Sequence changes in a three-helix minibinder against ribosomal protein bL21

Our target is the large ribosomal subunit protein bL21 from unclassified Candidatus Saccharibacteria, and we follow one small designed binder against it.

The target's sequence: MADKTTKKAVIATGGKQYLVSEGETLLVELLTPAKDASFEALMVIDGDNVTVGAPIVEGVKVTADITEQVVKADKITAIRYKAKKRVHKTKGHRQRHTQIKITKIS

The binder we start from: GREEREIRRIVNAIDRILETDPSKRVLRNLQRILYMLLHQAIEGDFEELILRIKNLLIKVKIMIANQ

Everything here, the structures as much as the verdicts on binding, comes from computation, and none of it has been measured.

The first variant puts glutamine in place of Arg9, arginine in place of Ala13, glutamate in place of Val26 and alanine in place of Ile33. As a variant of the template, which for now is the starting design, it is predicted to be a much weaker binder. Arg9, on helix 1, only grazes the target's Gly47 and Asp48, and glutamine loses even that. Arg13 still rests on the target's Val50. On helix 2, Val26 covers Val52 and Ala54 of the target, while Glu26 keeps only Val52. Ala33 still meets Met43, but a smaller side chain probably fills that greasy spot less well. The template stays.

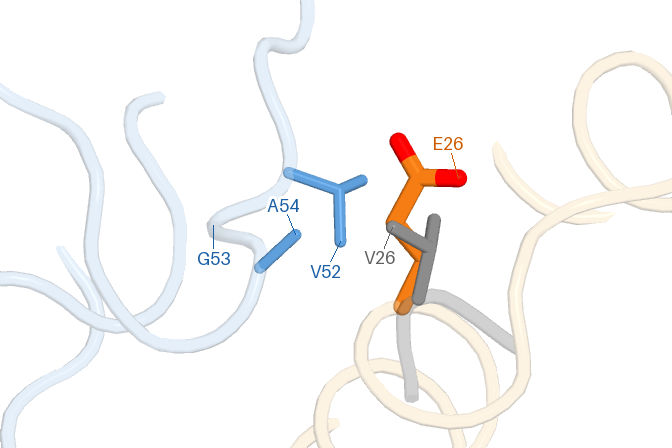
Close-up of glutamate in place of Val26, with the target's Val52, Gly53 and Ala54; old side chain gray, new one orange, target residues blue. Here and below, any dashes link polar atoms that lie close in one sampled model; the text goes by what most predictions agree on, which may be fewer bonds.

Next, phenylalanine in place of Arg2 and tryptophan in place of Arg9, both on helix 1. Relative to the template, the pair is expected to make the binder a far poorer one. In the template, Arg2 forms a salt bridge with the target's Asp3, and Arg9 lightly brushes Gly47 and Asp48. The variant's pose is too uncertain to say what the new aromatics touch. One plausible cost is charge: phenylalanine cannot replace that salt bridge. The template is unchanged.

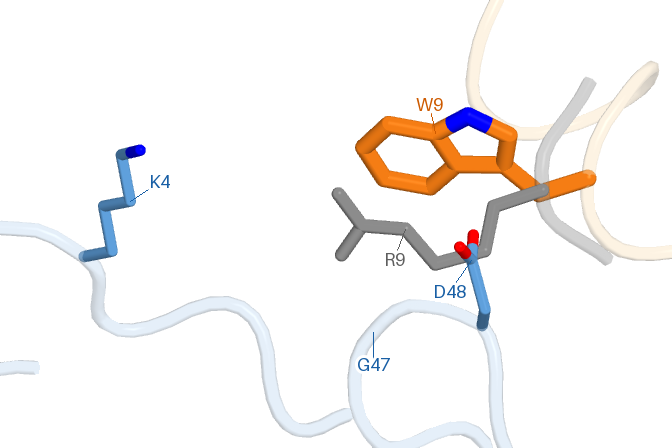
Close-up of tryptophan in place of Arg9, with the target's Lys4, Gly47 and Asp48.

Now lysine in place of Arg5, glycine in place of Val26, phenylalanine in place of Leu30 and glutamine in place of Arg32. By prediction, this combination strongly disfavors complex formation. Residue 5, on helix 1, has no steady contact before or after. The other three sit on helix 2. Gly26 gives up Val52 and Ala54 and just grazes Gly53. Phe30 still covers the target's Val52, as Leu30 does. Gln32 keeps Gln17 but loses Leu42. The likeliest loss is at 26, where glycine has no side chain to offer, though the changes came together. We keep the template.

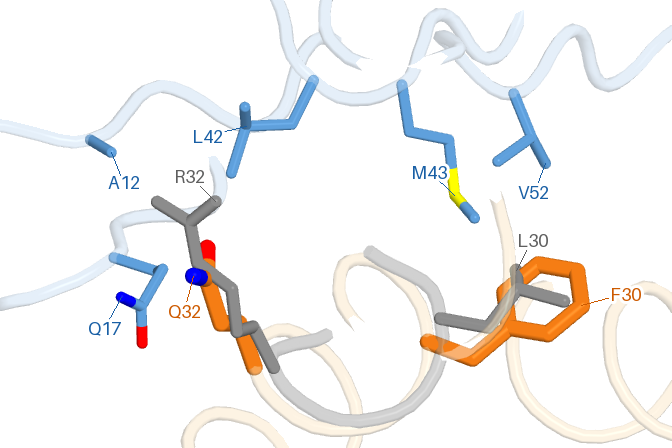
Close-up of glutamine in place of Arg32 and phenylalanine in place of Leu30, with the target's Ala12, Gln17, Leu42, Met43 and Val52.

The next variant has lysine in place of Glu6, valine in place of Ala13, alanine in place of Val26 and lysine in place of Arg32. If these are engineered into the binder, the target is predicted to find it a far looser partner. On helix 1 of the template, Glu6 forms a salt bridge with the target's Lys8, and Ala13 sits against Val50. On helix 2, Val26 covers Val52 and Ala54, and Arg32 lies over Gln17 and Leu42. The variant's own contacts cannot be read reliably, but Lys6 would set positive charge against positive charge, a probable penalty. The template holds.

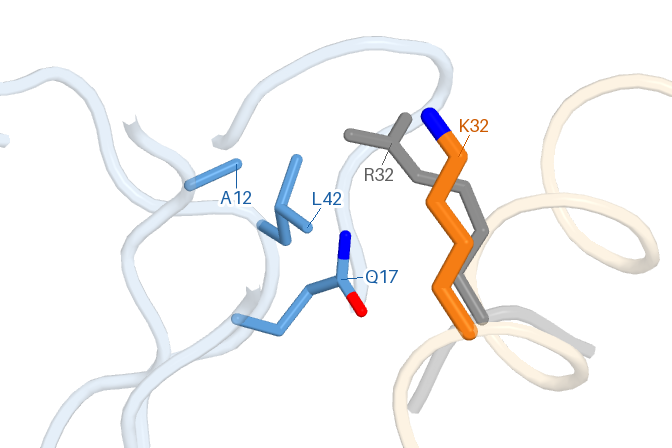
Close-up of lysine in place of Arg32, with the target's Ala12, Gln17 and Leu42.

Then serine in place of Arg9, asparagine in place of Ile17, lysine in place of Arg25 and lysine in place of Asn29. Judged against the template, this variant is predicted to show severely diminished binding. Ser9 just reaches Val50. Asn17, on helix 1, still lies on the target's Val52, but a polar group there is probably a poor match for valine. On helix 2, Arg25's side chain hydrogen-bonds to the backbone of Ala54, and Lys25 rests on Pro55 instead. Asn29 hydrogen-bonds to the backbone of Leu42, Gly53 and Pro55; Lys29 touches Leu42 and Pro55 without those bonds. The template remains.

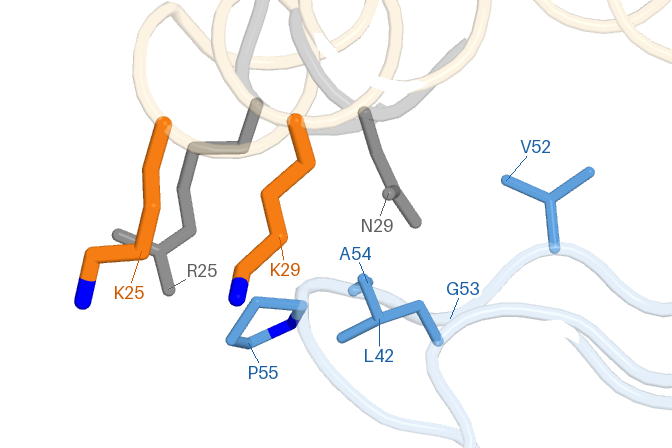
Close-up of lysine in place of Asn29 and lysine in place of Arg25, with the target's Leu42, Val52, Gly53, Ala54 and Pro55.

Here we have lysine in place of Val26, methionine in place of Leu30 and leucine in place of Met36, all on helix 2, plus asparagine in place of Leu49 on helix 3. As a variant of the template, this one is predicted to be a stronger binder, by a clear margin. Lys26 covers the same Val52 and Ala54 that Val26 did. Met30 touches Val52 more lightly than Leu30. Leu36 keeps all of Met36's partners: Val10, Gln17, Tyr18 and Leu19. Residue 49 has no steady contact either way. The contacts do not explain the gain, and no single change can claim it. All four are carried forward in the new template.

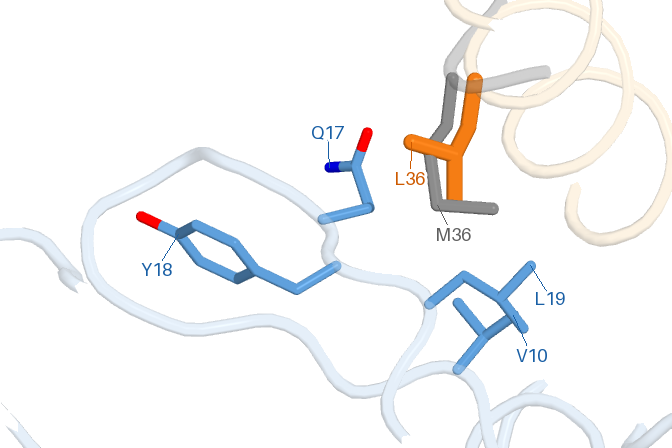
Close-up of leucine in place of Met36, with the target's Val10, Gln17, Tyr18 and Leu19.

On that template, we try aspartate in place of Glu6, tyrosine in place of Arg25, arginine in place of Lys26 and isoleucine in place of Asn29. Relative to the template, they are predicted to make the binder a much poorer one. Asp6 still touches the target's Lys8 but loses the salt bridge. Tyr25 moves from Ala54 to Pro55 and drops the backbone hydrogen bond. Arg26 keeps Ala54 but not Val52. Ile29 rests on Pro55, and its hydrocarbon side chain cannot make Asn29's hydrogen bonds, which probably hurts. The template stands.

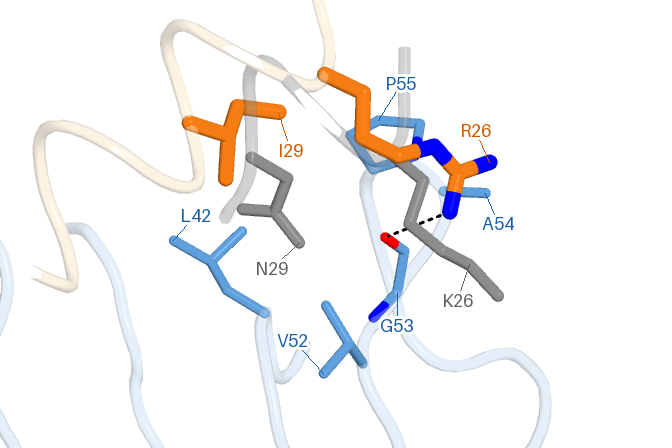
Close-up of isoleucine in place of Asn29 and arginine in place of Lys26, with the target's Leu42, Val52, Gly53, Ala54 and Pro55.

A smaller set follows: glycine in place of Asn29 and histidine in place of Met30, neighbors on helix 2. Together they are predicted to disfavor complex formation strongly. In the template, Asn29 hydrogen-bonds to the backbone of the target's Leu42, Gly53 and Pro55, and Met30 lightly touches Val52. The variant's placement is too uncertain for its contacts to be trusted. Still, glycine has no side chain with which to make those hydrogen bonds, a likely part of the loss. We return to the template.

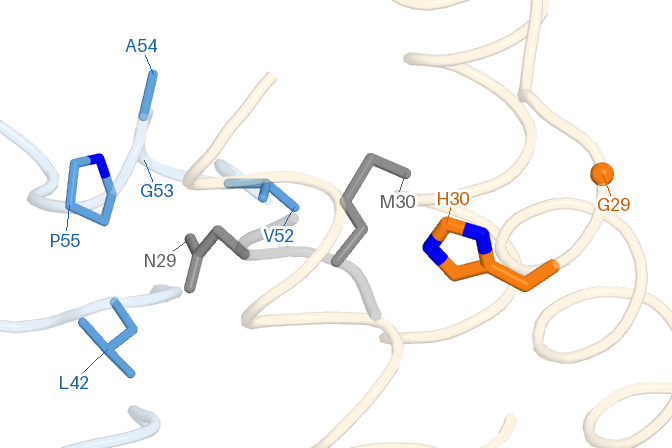
Close-up of glycine in place of Asn29 and histidine in place of Met30, the variant laid onto the earlier design's pose, with the target's Leu42, Val52, Gly53, Ala54 and Pro55.

Consider leucine in place of Ala13 and asparagine in place of Leu37. If both are engineered in, the target is predicted to find the binder a far looser partner. Ala13, on helix 1, sits against the target's Val50; Leu37, on helix 2, makes slight contact with Leu19. What replaces those contacts cannot be read with confidence. Leucine is much bulkier than alanine, so crowding at 13 is possible, but the two changes are not separated. The template is kept.

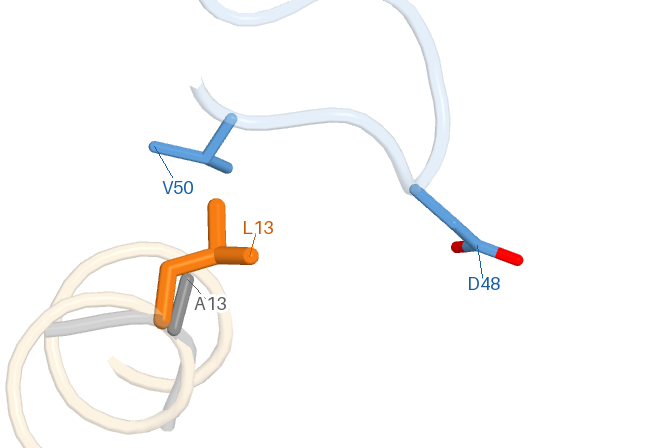
Close-up of leucine in place of Ala13, the variant laid onto the earlier design's pose, with the target's Asp48 and Val50.

The next variant carries aspartate in place of Glu6, alanine in place of Ile17, serine in place of Asn29 and tyrosine in place of Arg32. Judged against the template, it is predicted to have diminished binding, a plain loss. The binder shifts on the target. Asp6 leaves Lys8 for Leu19, including its backbone. Ala17 touches Val50 rather than Val52. Ser29 keeps a hydrogen bond only to the backbone of Gly53, and Tyr32 loses Arg32's light contacts with Ala12, Gln17 and Leu42. Arg2 gains a salt bridge with the target's Glu24, evidently not enough to compensate. The template is unaltered.

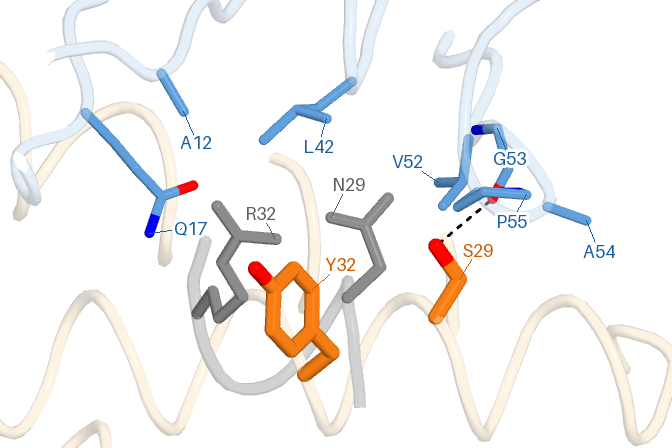
Close-up of serine in place of Asn29 and tyrosine in place of Arg32, with the target's Ala12, Gln17, Leu42, Val52, Gly53, Ala54 and Pro55.

Now glutamine in place of Glu6 and alanine in place of Leu36. As a variant of the template, this is predicted to be a much weaker binder. Again the pose moves. Gln6 has no charge to pair with the target's Lys8 and turns to Leu19. On helix 2, Leu36 covers Val10, Gln17, Tyr18 and Leu19, whereas Ala36 reaches only Gln17. A short side chain probably leaves that patch exposed. Ile14 picks up Met43, but Asn29 loses its bond to the backbone of Leu42. The template stays put.

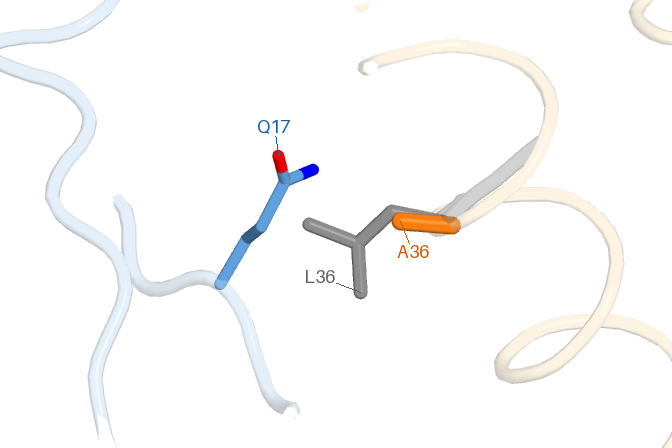
Close-up of alanine in place of Leu36, the old binder laid onto the new pose, with the target's Gln17.

Next come arginine in place of Lys26 and isoleucine in place of Leu36, both on helix 2. Relative to the template, the pair is predicted to make a far poorer binder. Arg26 keeps Val52 and Ala54 and adds a hydrogen bond to the backbone of Val52, so its contacts look no worse. Ile36 keeps only Gln17 of Leu36's four partners. Isoleucine is as greasy as leucine, so its different shape may be what matters. We hold to the template.

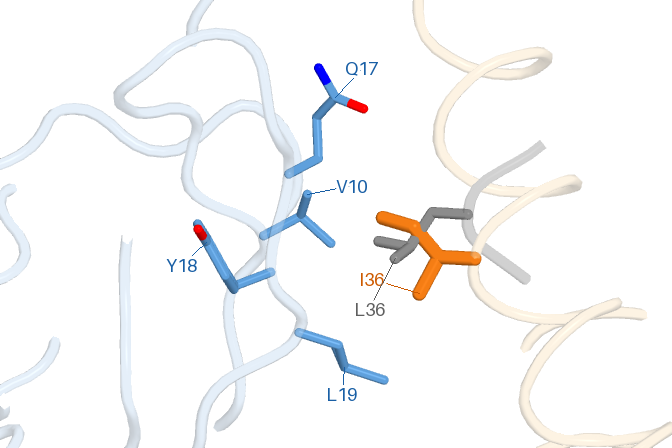
Close-up of isoleucine in place of Leu36, with the target's Val10, Gln17, Tyr18 and Leu19.

Arginine in place of Lys26 returns, this time with glycine in place of Asn29. The combination is predicted to disfavor complex formation, plainly rather than drastically. Arg26 hydrogen-bonds to the backbone of Val52 and Gly53 and still covers Ala54. Gly29 merely skims Pro55, and Arg25 lets go of Ala54 altogether. Arg26's new bonds probably do not make up for those Asn29's side chain supplied. The template is retained.

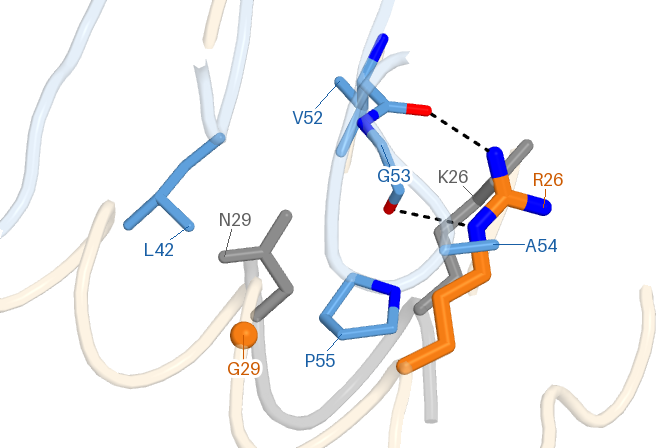
Close-up of arginine in place of Lys26 and glycine in place of Asn29, with the target's Leu42, Val52, Gly53, Ala54 and Pro55.

Back to helix 1, with phenylalanine in place of Arg9 and phenylalanine in place of Ile14. If both are engineered in, the target is predicted to find the binder a clearly tighter partner. In the template, neither residue has a steady contact. Phe9 now lies on the target's Asp48 and Val50, and Phe14 on Met43 and Val52. Large hydrophobic rings probably suit the greasy residues there, though we cannot divide the credit. Both changes are carried forward, and this variant becomes the template.

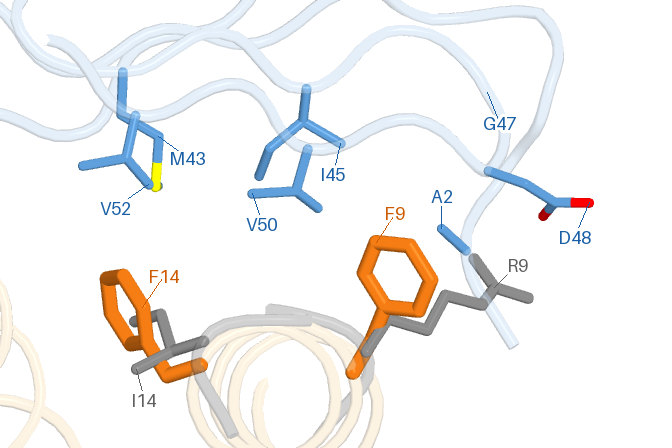
Close-up of phenylalanine in place of Arg9 and phenylalanine in place of Ile14, with the target's Ala2, Met43, Ile45, Gly47, Asp48, Val50 and Val52.

On the new template, we place methionine for Phe9, leucine for Ile10, glutamine for Arg25 and glutamate for Asn29. Judged against the template, this variant is predicted to show severely diminished binding. The template's Phe9 covers Asp48 and Val50, Ile10 covers Met43 and Ile45, Arg25 holds Ala54, and Asn29 bonds to the backbone of Leu42, Gly53 and Pro55. The replacements' contacts are not dependable enough to describe. Putting a negative charge at 29 may be costly, but nothing here isolates it. The template is unchanged.

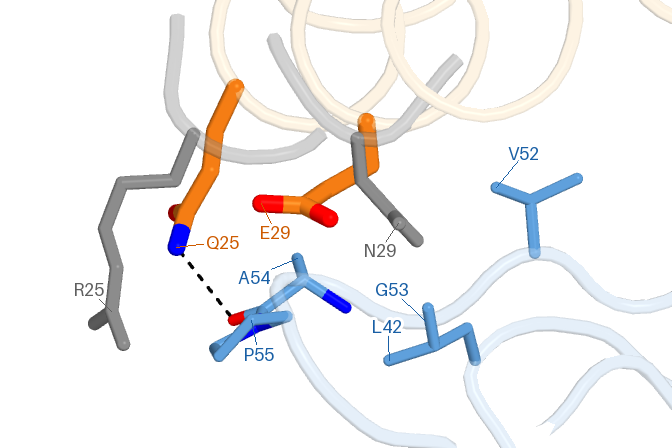
Close-up of glutamate in place of Asn29 and glutamine in place of Arg25, with the target's Leu42, Val52, Gly53, Ala54 and Pro55.

Then aspartate in place of Glu6, tryptophan in place of Arg25, serine in place of Arg32 and glycine in place of Leu36. As a variant of the template, it is predicted to be a much weaker binder. The pose shifts: Asp6 sits on Leu19 instead of Lys8, and Phe9 trades Asp48 and Val50 for Lys8. Trp25 still covers Ala54 but makes no hydrogen bond. Ser32 and Gly36 each barely reach Gln17, where Leu36 covered Val10 too. Losing the whole side chain at 36 is a likely cost. The template survives.

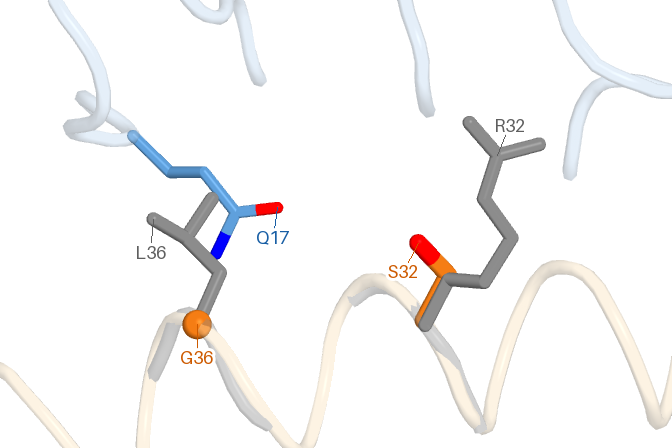
Close-up of glycine in place of Leu36 and serine in place of Arg32, the old binder laid onto the new pose, with the target's Gln17.

Now phenylalanine in place of Ser23, in the loop before helix 2, and aspartate in place of Asn29. Relative to the template, these are predicted to make the binder a far poorer one. Ser23's faint touch on Ala54 disappears. Asp29 rests on Gly53 and Ala54 but makes none of Asn29's hydrogen bonds. The pose shifts too, and Glu6 leaves Lys8 and ends up near the target's Glu24, where like charges probably repel. We keep the template.

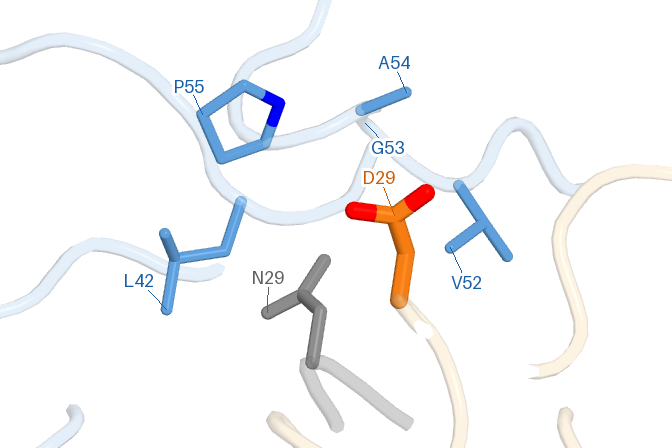
Close-up of aspartate in place of Asn29, with the target's Leu42, Val52, Gly53, Ala54 and Pro55.

Next, isoleucine in place of Phe9 and histidine in place of Arg25. The pair is predicted to disfavor complex formation, a plain setback. Ile9 keeps the target's Asp48 but loses Val50. His25 still covers Ala54 but no longer hydrogen-bonds to its backbone. That missing bond is a reasonable suspect, though the changes at 9 and 25 cannot be separated. The template stays.

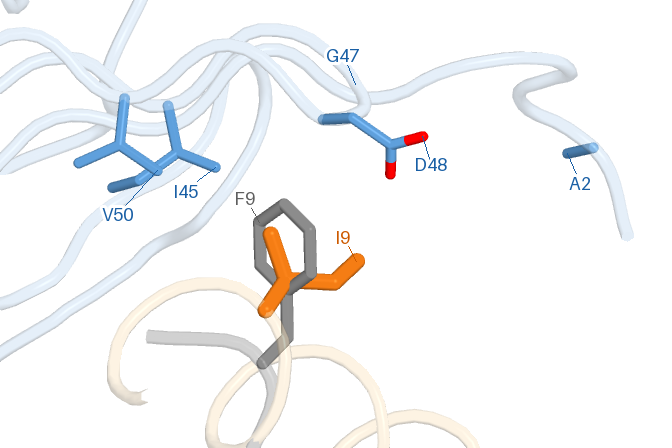
Close-up of isoleucine in place of Phe9, with the target's Ala2, Ile45, Gly47, Asp48 and Val50.

Here valine replaces Phe9 and methionine replaces Ile10. If both are engineered in, the target is predicted to find the binder an essentially unchanged partner. Val9 only skims Gly47, Asp48 and Val50, a lighter hold than Phe9's. Met10 keeps Met43 and Ile45 and adds Leu19. The gain at 10 may offset the loss at 9. With no advantage predicted, the template is not replaced.

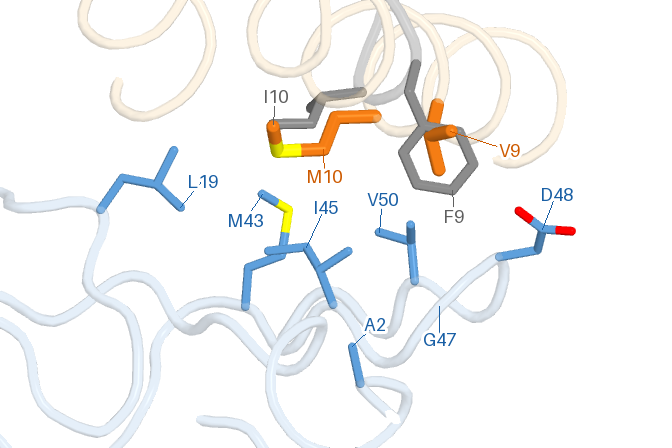
Close-up of methionine in place of Ile10 and valine in place of Phe9, with the target's Ala2, Leu19, Met43, Ile45, Gly47, Asp48 and Val50.

So the best design overall is the template carrying Phe9, Phe14, Lys26, Met30, Leu36 and Asn49. It is predicted to bind far better than the starting design.

The best design's sequence: GREEREIRFIVNAFDRILETDPSKRKLRNMQRILYLLLHQAIEGDFEENILRIKNLLIKVKIMIANQ

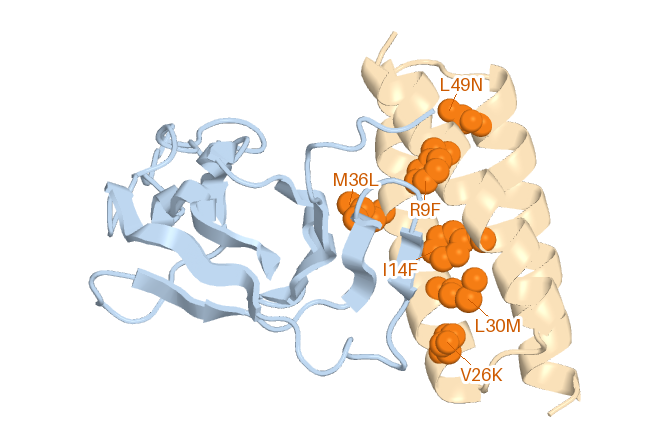
The whole final complex, target pale blue and binder pale orange, with the side chains that differ from the start as orange spheres.

What does this target want from a binder? The predictions favor a greasy face on helix 1: isoleucine at 10 and 17, small alanine at 13, and phenylalanine at 14, against the target's Met43, Ile45, Val50 and Val52. Phenylalanine at 9 belongs to the best design, but valine there, paired with methionine at 10, does about as well. Glutamate at 6 answers the target's Lys8; every variant with aspartate, glutamine or lysine there is predicted to be weaker.

On helix 2, they favor asparagine at 29, bonded to the target's backbone around Gly53 and Pro55, and arginine at 25, bonded at Ala54. No replacement tried at either position appears in an improved design. Leucine at 36 and isoleucine at 33 supply hydrophobic cover, and lysine at 26 sits well over Val52 and Ala54.

What to avoid, then, is trimming 33 or 36 to alanine, putting polar asparagine at 17, enlarging 13, or giving up the side-chain hydrogen bonds at 25 and 29. Most of these changes were tried in company, so treat each as a strong hint rather than a proven rule.